# Fitting a minibinder to a Streptomyces ATPase domain

A protein surface that mixes greasy and charged side chains poses a chemical problem: a binder must cover the greasy parts without stranding a charge away from water. The surface here belongs to a histidine kinase/HSP90-like ATPase domain-containing protein from Streptomyces, and the binder has 75 residues. All structures and binding changes come from a computational model, and none is measured.

Target: MKGAMCCLPAPVPAGPRPPVPDNLSYSFALPGGAYCAGLAREAVHGLLERHGLAGLRDPAVLAASELVAAAYRFTPDREMLLKVHWQFDALRIVLYDQHPAHEEAERSEECRERRSASMWLLAAAVDEHGGDWGLAPALTPSGGSKTWALLHP

Starting binder: MKKKLSIKELVDIAYFAMKNGKNFSDLSFSELIEAIEKVMGIKPKTFKERKKLVRQFLKFVEENDLEEIVRRYRR

Backbone model:
Amino acid sequence: MKGAMCCLPAPVPAGPRPPVPDNLSYSFALPGGAYCAGLAREAVHGLLERHGLAGLRDPAVLAASELVAAAYRFTPDREMLLKVHWQFDALRIVLYDQHPAHEEAERSEECRERRSASMWLLAAAVDEHGGDWGLAPALTPSGGSKTWALLHP
Amino acid sequence: MKKKLSIKELVDIAYFAMKNGKNFSDLSFSELIEAIEKVMGIKPKTFKERKKLVRQFLKFVEENDLEEIVRRYRR
Repeated sequence: MKGAMCCLPAPVPAGPRPPVPDNLSYSFALPGGAYCAGLAREAVHGLLERHGLAGLRDPAVLAASELVAAAYRFTPDREMLLKVHWQFDALRIVLYDQHPAHEEAERSEECRERRSASMWLLAAAVDEHGGDWGLAPALTPSGGSKTWALLHP
Repeated sequence: MKKKLSIKELVDIAYFAMKNGKNFSDLSFSELIEAIEKVMGIKPKTFKERKKLVRQFLKFVEENDLEEIVRRYRR
């Protein structure tokens, strides 16, 4: 028997509501190793089950895996941020990476095209489910890019 | 009913939905619909019509920096 009771925090006044779609909002800071796509799949699987959105599980797990894998492939070994949020009757899955900015427009477009072409499995899954996906600059002071998927029930 | 929102309409929706410092993450579905209705001047009658407009706005949000757009609009 473990004696962990002495380390418990004081009770909070009112607990959060039980997991429902409306309170699905998670952010994961991922270290950027090759193993992160698997962790993202496990996390997305679990949170969709808990929040009553199992119907979106298969495309969402695939999307999260592809987003993280692409970030690792094109910006290896750098921290990334995966956000999963249910809002407006849609599951928003967003990956922020540290991909370097390209100052020349031609190089930036070539890079975007290469990255977009690598996302064919995500594109197919999203199209089959009637959703949307895209790639954009993150527009943060540190730079980086944002790759996202929108899935609808 | 109008099926596609223009870029100007999408910017206006973002402004009206988030004016007075409201965060996008705190925006409710009804608040977003109200902003869409105000900008379009038309009330979508069905849930399916509302979803189509909301999906266009969500795609715009993901493709753009919404906070920066709203900030520039206020200028």

Every swap is in the binder. Each mutant is made from the best design so far, called the reference, and compared with it.

## Around the binder's third helix

Problem: Is Glu62 to Val, in the third helix, positive, negative or null for predicted affinity?

Solution: Strongly positive, most likely. The starting binder has no reliable pose. In the mutant, Val62 rests against the target's Arg92 and Trp148, and its backbone hydrogen-bonds to the target's Lys146. A compact hydrocarbon probably suits the tryptophan ring better than a carboxylate, which is costly to take out of water. This mutant becomes the reference.

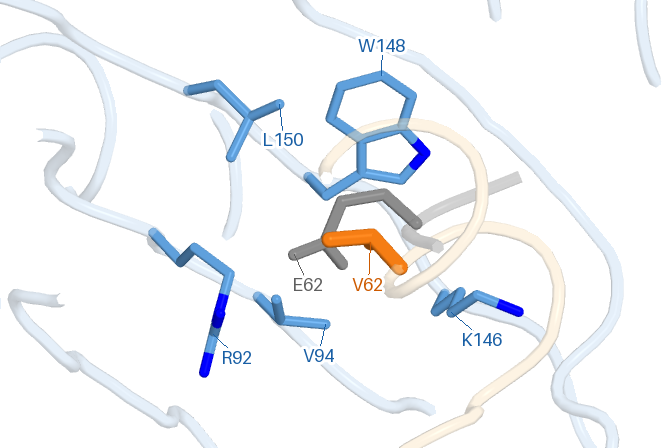
Glu62 to Val, with the old side chain gray, the new one orange, and target residues including Arg92, Lys146 and Trp148 blue. Each close-up shows one of several predicted models, with close polar atoms joined by dashes; the description keeps to bonds found in a majority of the models.

Problem: With Lys38 to Val in the second helix and Leu58 to Ala in the third, should the binder keep, gain or lose binding?

Solution: It is predicted to gain. Position 38 has no lasting target contact either way. Leu58 lay against the target's Phe88, whereas Ala58 only grazes Phe88, Ala90, Arg92 and Leu150. The binder's Ser25 gains a backbone hydrogen bond to the target's His85, and its Phe29 and Arg55 reach the target's Asp89. Alanine may allow a closer approach, but neither swap can take sole credit. Both enter the reference.

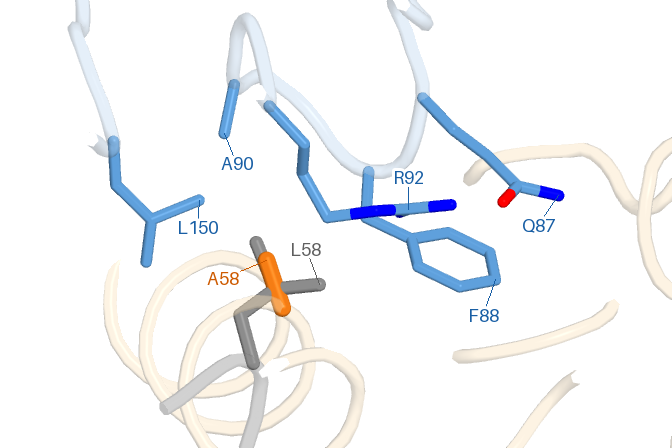
Leu58 to Ala beside the target's Phe88, Ala90, Arg92 and Leu150.

Problem: Is it true that Ala58 to Ile leaves predicted binding unaffected?

Solution: No, it drops. Isoleucine presses on the target's Phe88, Arg92 and Leu150, but the binder loses the Ser25 bond to His85, along with Arg55's packing and salt bridge with Asp89. The extra bulk seems to prop the partners apart elsewhere. Ala58 stays.

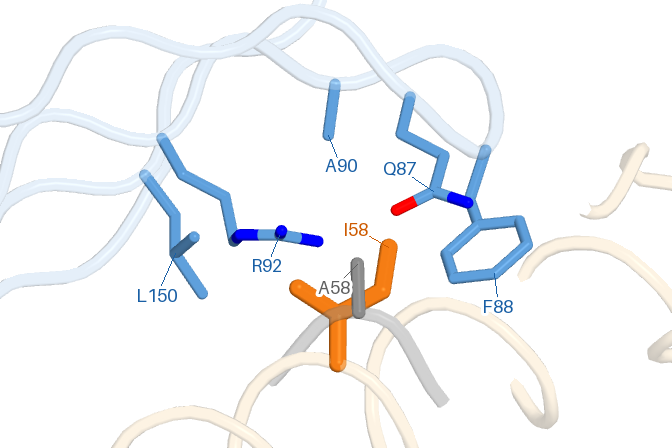
Ala58 to Ile beside the target's Phe88, Arg92 and Leu150.

Problem: If the binder carries Val62 to Leu, does its modelled binding get stronger?

Solution: No, it is predicted to weaken greatly. The reference's Val62 sits against the target's Trp148 and Leu150 and bonds through its backbone to Lys146. With leucine, no dependable pose emerges. Both side chains are greasy, so size or shape is the likely trouble. Val62 stays.

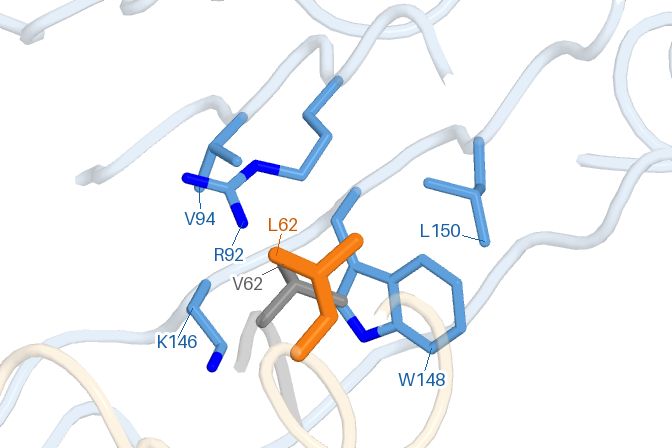
Val62 to Leu near the target's Lys146, Trp148 and Leu150.

Problem: If the loop swap Leu27 to Val is made together with Val62 to Leu, does binding suffer?

Solution: Yes, predicted binding suffers badly. Val27 keeps leucine's backbone bond to the target's Gln87 and its contact with Phe88. This time Leu62 finds a place against the target's Arg92, Trp148 and Leu150, still bonded to Lys146. However, the binder's Lys59 leaves Trp148, Val61 leaves Phe88, and Glu63 loses its backbone bond to Lys146. Leucine may displace its neighbors, though Val27's share is unknown. Neither swap is kept.

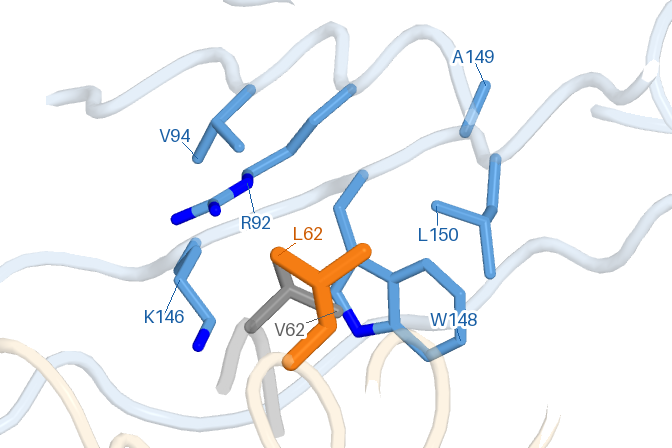
Val62 to Leu among the target's Arg92, Lys146, Trp148 and Leu150.

## The binder's fourth helix and loops

Problem: How does Glu68 to Pro, in the fourth helix, rate for affinity?

Solution: Strongly negative, the model predicts. Glu68 only brushes the target's Thr140 and Pro141, while Pro68 makes a backbone hydrogen bond to the target's Lys83. The binder's Ser25, Phe29 and Lys59 lose contacts with His85, Asp89 and Asp132, respectively. Proline restricts the backbone and may redirect this helix. Glu68 stays.

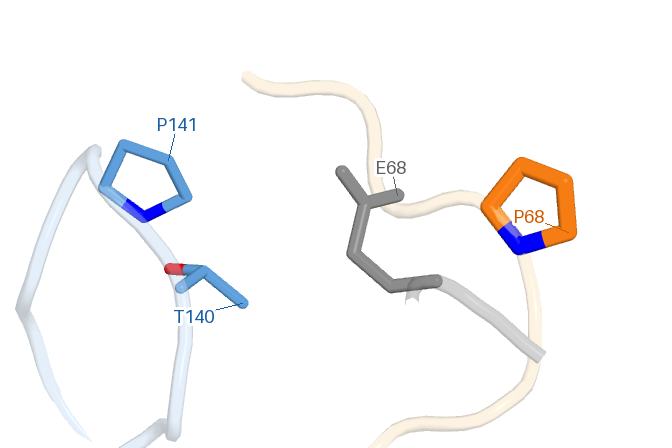
Glu68 to Pro near the target's Thr140 and Pro141.

Problem: Is the loop mutant Phe24 to Leu expected to keep, gain or lose binding?

Solution: It is likely to lose a great deal. The backbone bond to the target's Gln87 survives, but leucine gives up the ring's contact with the target's Phe88. The binder's Val61 also leaves Phe88, and Ser25 loses its bond to His85. Aromatic packing probably helps seat this loop. Phe24 stays.

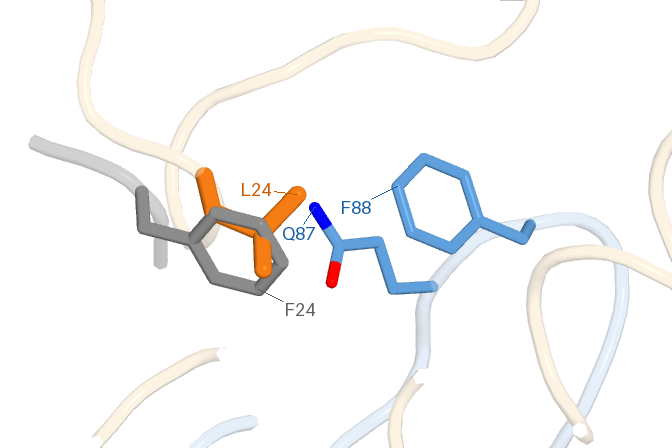
Phe24 to Leu beside the target's Gln87 and Phe88.

Problem: Would Asp65 to Gly, in the loop after the third helix, leave binding as it is?

Solution: No, predicted binding falls sharply. Asp65 forms a salt bridge with the target's Lys146, hydrogen-bonds to Tyr96 and the backbone of Leu139, and nestles against Leu139 and Lys146. Glycine retains only a faint touch on Lys146, and the binder's Lys59, Val61 and Arg72 lose packing too. Removing the carboxylate probably unmoors the loop, and glycine's flexibility may add to the cost. Asp65 stays.

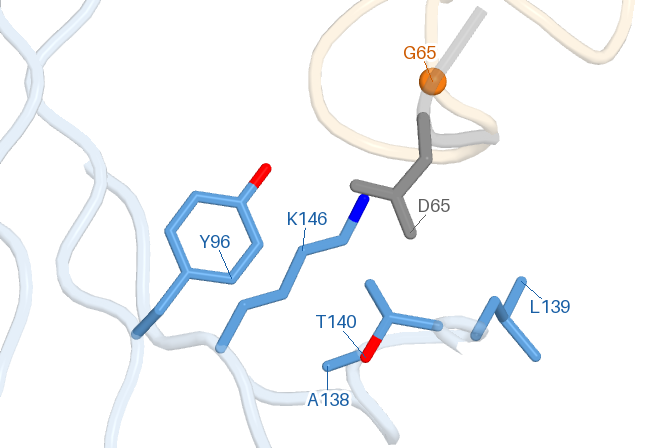
Asp65 to Gly beside the target's Tyr96, Leu139 and Lys146.

## Near the target's Phe88 and Trp148

Problem: Does a binder carrying Leu32 to Ser, in the second helix, hold the target more tightly?

Solution: No, it is predicted to bind far more weakly. Leu32 leans on the target's Phe88, which serine hardly reaches. New contacts from the binder's Ala58 to Phe88 and Glu67 to His85 do not compensate. A small polar group is probably poor cover for the ring. Leu32 stays.

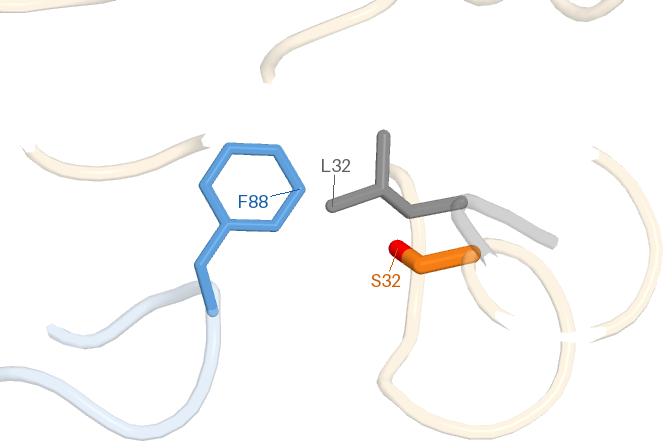
Leu32 to Ser beside the target's Phe88.

Problem: If Val62 to Phe is made, does binding suffer?

Solution: Yes, severely, according to the model. Valine's fit against the target's Trp148 and Leu150 gives way to a complex with no trustworthy pose. Glutamate, leucine and phenylalanine all reach farther than valine and all fare much worse, which suggests limited room. Val62 stays.

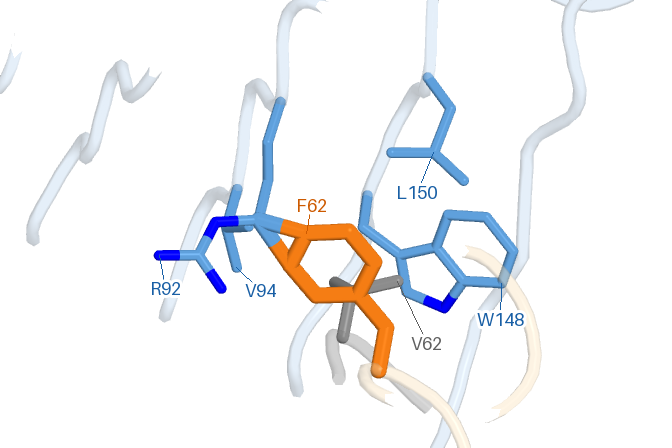
Val62 to Phe near the target's Trp148 and Leu150.

Problem: Taken together, are Leu32 to Asn and Glu63 to Trp positive, negative or null for affinity?

Solution: Most likely very negative. In the reference, Leu32 covers the target's Phe88, while Glu63, in the third helix, lies on Trp148 and bonds through its backbone to Lys146. The mutant has no convincing pose. Polar asparagine may fail as serine does, and tryptophan may crowd the site, but their effects cannot be separated. Neither is kept.

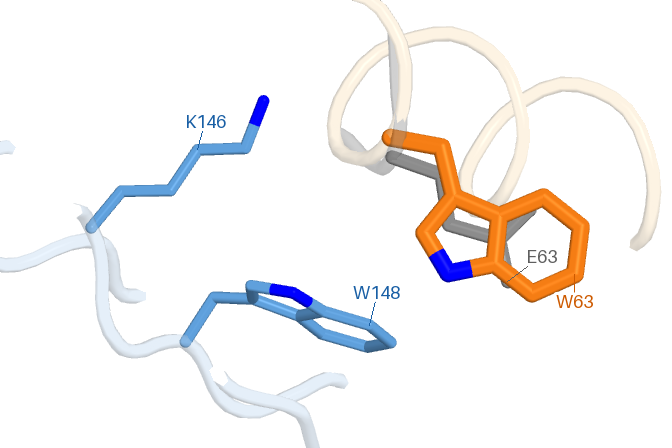
Glu63 to Trp near the target's Lys146 and Trp148.

Problem: Should Ser25 to Lys with Glu63 to Asn keep, gain or lose binding?

Solution: A large loss is expected. Ser25, in a loop, makes backbone hydrogen bonds to the target's His85 and Gln87, and Glu63 makes one to Lys146. The mutant cannot be placed with confidence. The new residues could in principle make the same backbone bonds, so the contacts do not explain the result or single out a swap. Both are dropped.

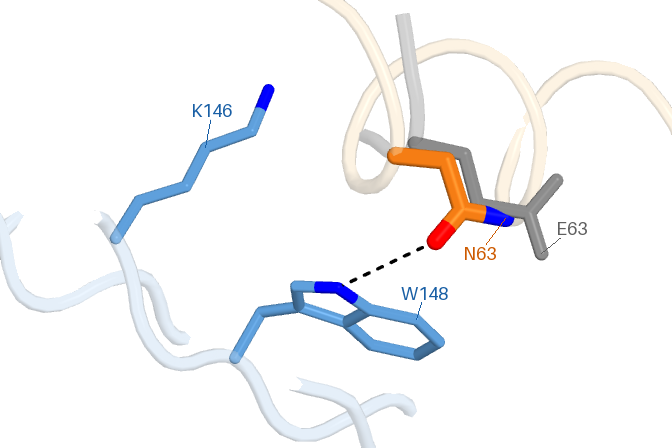
Glu63 to Asn near the target's Lys146 and Trp148.

## Along the target's Gln87 to Asp89

Problem: Is binding unaffected by the loop swap Asp26 to His combined with Arg55 to Tyr in the third helix?

Solution: No, it is predicted to drop. Either residue at 26 just skims the target's Gln87. Arg55 lies against the target's Asp89 and His152 and forms a salt bridge with Asp89. Tyr55 instead meets Ala90, Asp132, Leu150 and His152, hydrogen-bonding to Asp132. The binder's Lys59, Val61 and Val62 each lose some packing. The lost charge pair may matter, though neither swap is tested alone. The reference stands.

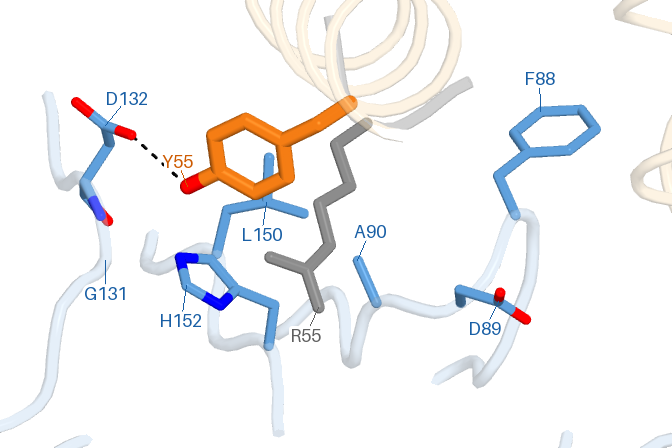
Arg55 to Tyr among the target's Asp89, Asp132, Leu150 and His152.

Problem: If the third helix carries Phe57 to Leu, does binding strengthen?

Solution: No, the model has it weakening greatly. Phe57 rests against the target's Phe88, and with leucine the binder finds no settled pose. Greasiness alone appears insufficient, and the broad ring may support both the interface and the binder's fold. Phe57 stays.

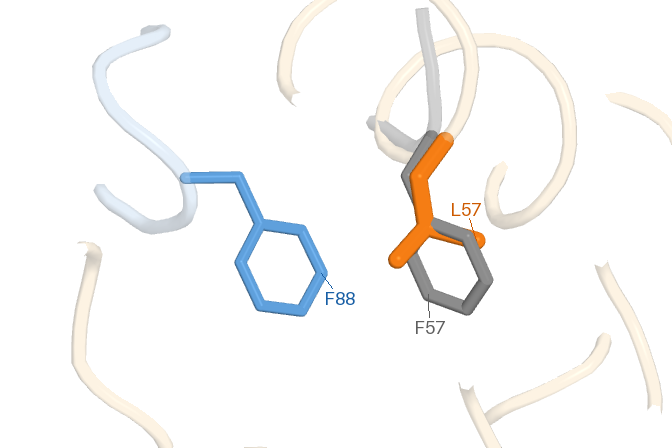
Phe57 to Leu beside the target's Phe88.

Problem: Does binding suffer if Ala58 to Trp is made along with Glu67 to Tyr in the fourth helix?

Solution: Yes, predicted binding suffers heavily, and no reliable pose remains. Ala58 lightly touches the target around Phe88, and Glu67 forms a salt bridge with the target's Arg92. Tryptophan probably overfills a spot where isoleucine already fares worse, and tyrosine lacks the charge for the bridge. Either could be responsible, and neither is kept.

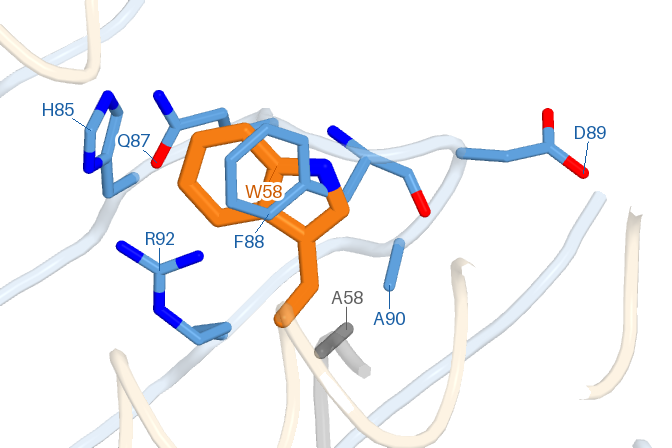
Ala58 to Trp, laid onto the earlier design's pose, near the target's Phe88, Ala90 and Arg92.

Problem: How would you rate Leu27 to Phe for affinity?

Solution: Very negative, by prediction. Phenylalanine keeps leucine's backbone bond to the target's Gln87 and its packing with Phe88, so the local contacts do not explain the loss. Farther off, the binder's Lys59 leaves Asp132 and Arg72 leaves Pro141, perhaps because the larger ring tilts the binder. Leu27 stays.

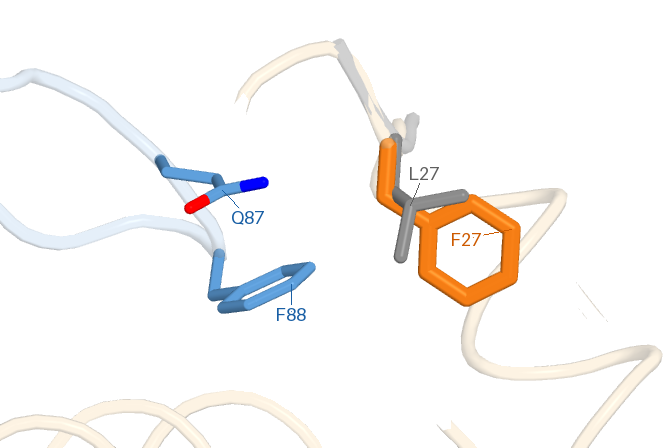
Leu27 to Phe beside the target's Gln87 and Phe88.

Problem: Is the mutant with Phe57 to Arg and Arg72 to Pro expected to keep, gain or lose binding?

Solution: It is likely to lose heavily. The reference sets Phe57 against the target's Phe88 and Arg72, in the fourth helix, against Pro141. The mutant has no credible pose. Arginine puts a charge where even leucine falls short, and proline may break the helix, but the blame cannot be divided. Both are dropped.

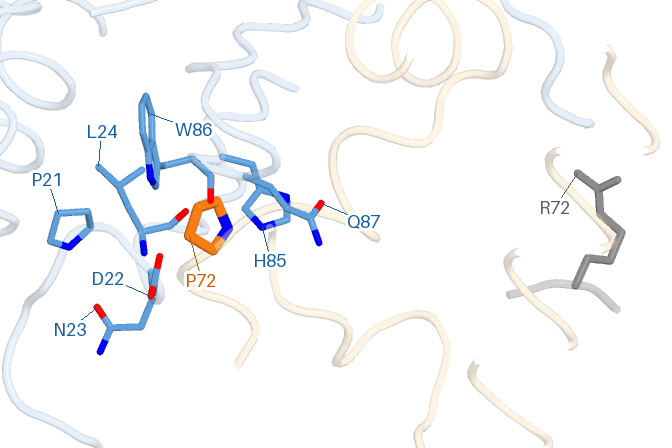
Arg72 to Pro, laid onto the earlier design's pose, with target residues including Pro21, Asp22, His85 and Trp86.

## What this target wants from a binder

The best design carries Lys38 to Val, Leu58 to Ala and Glu62 to Val. It has a confident modelled interface and is predicted to bind far better than the start.

Final binder: MKKKLSIKELVDIAYFAMKNGKNFSDLSFSELIEAIEVVMGIKPKTFKERKKLVRQFAKFVVENDLEEIVRRYRR

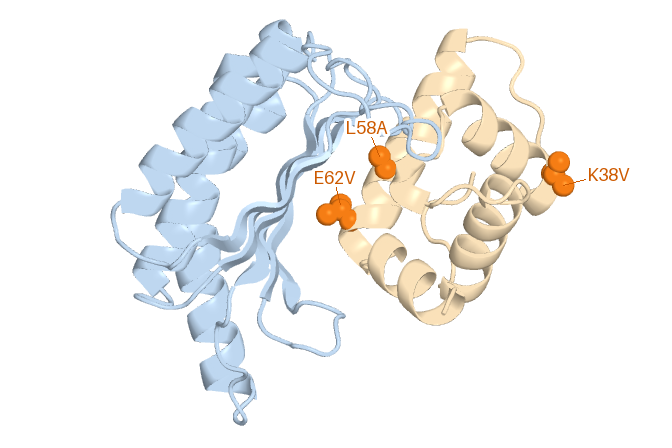
The final complex, with the target pale blue, the binder pale orange, and side chains that differ from the start as orange spheres.

The predictions favor a greasy cradle for the target's Phe88, built from the binder's Phe24, Leu27, Leu32, Val54, Phe57 and Val61. Shape matters, with rings preferred at 24 and 57 and leucine at 27 and 32. They also favor a compact valine at 62, against the target's Trp148 and Leu150, and a small alanine at 58.

Backbone hydrogen bonds tie the binder's 24, 25 and 27 to the target's Gln87, 25 also to His85, and 62 and 63 to Lys146. Among the charges, the clearest case is for the binder's Asp65, facing the target's Tyr96, Leu139 and Lys146. The binder's Arg55, Lys59 and Glu67 pair with the target's Asp89, Asp132 and Arg92, respectively, though none is tested alone.

The predictions disfavor longer side chains at 62, bulk at 58, polar residues in the cradle, loss of the carboxylate at 65, and proline in the fourth helix. Extra contact at one position can cost the fit elsewhere, so each swap is best judged across the whole interface.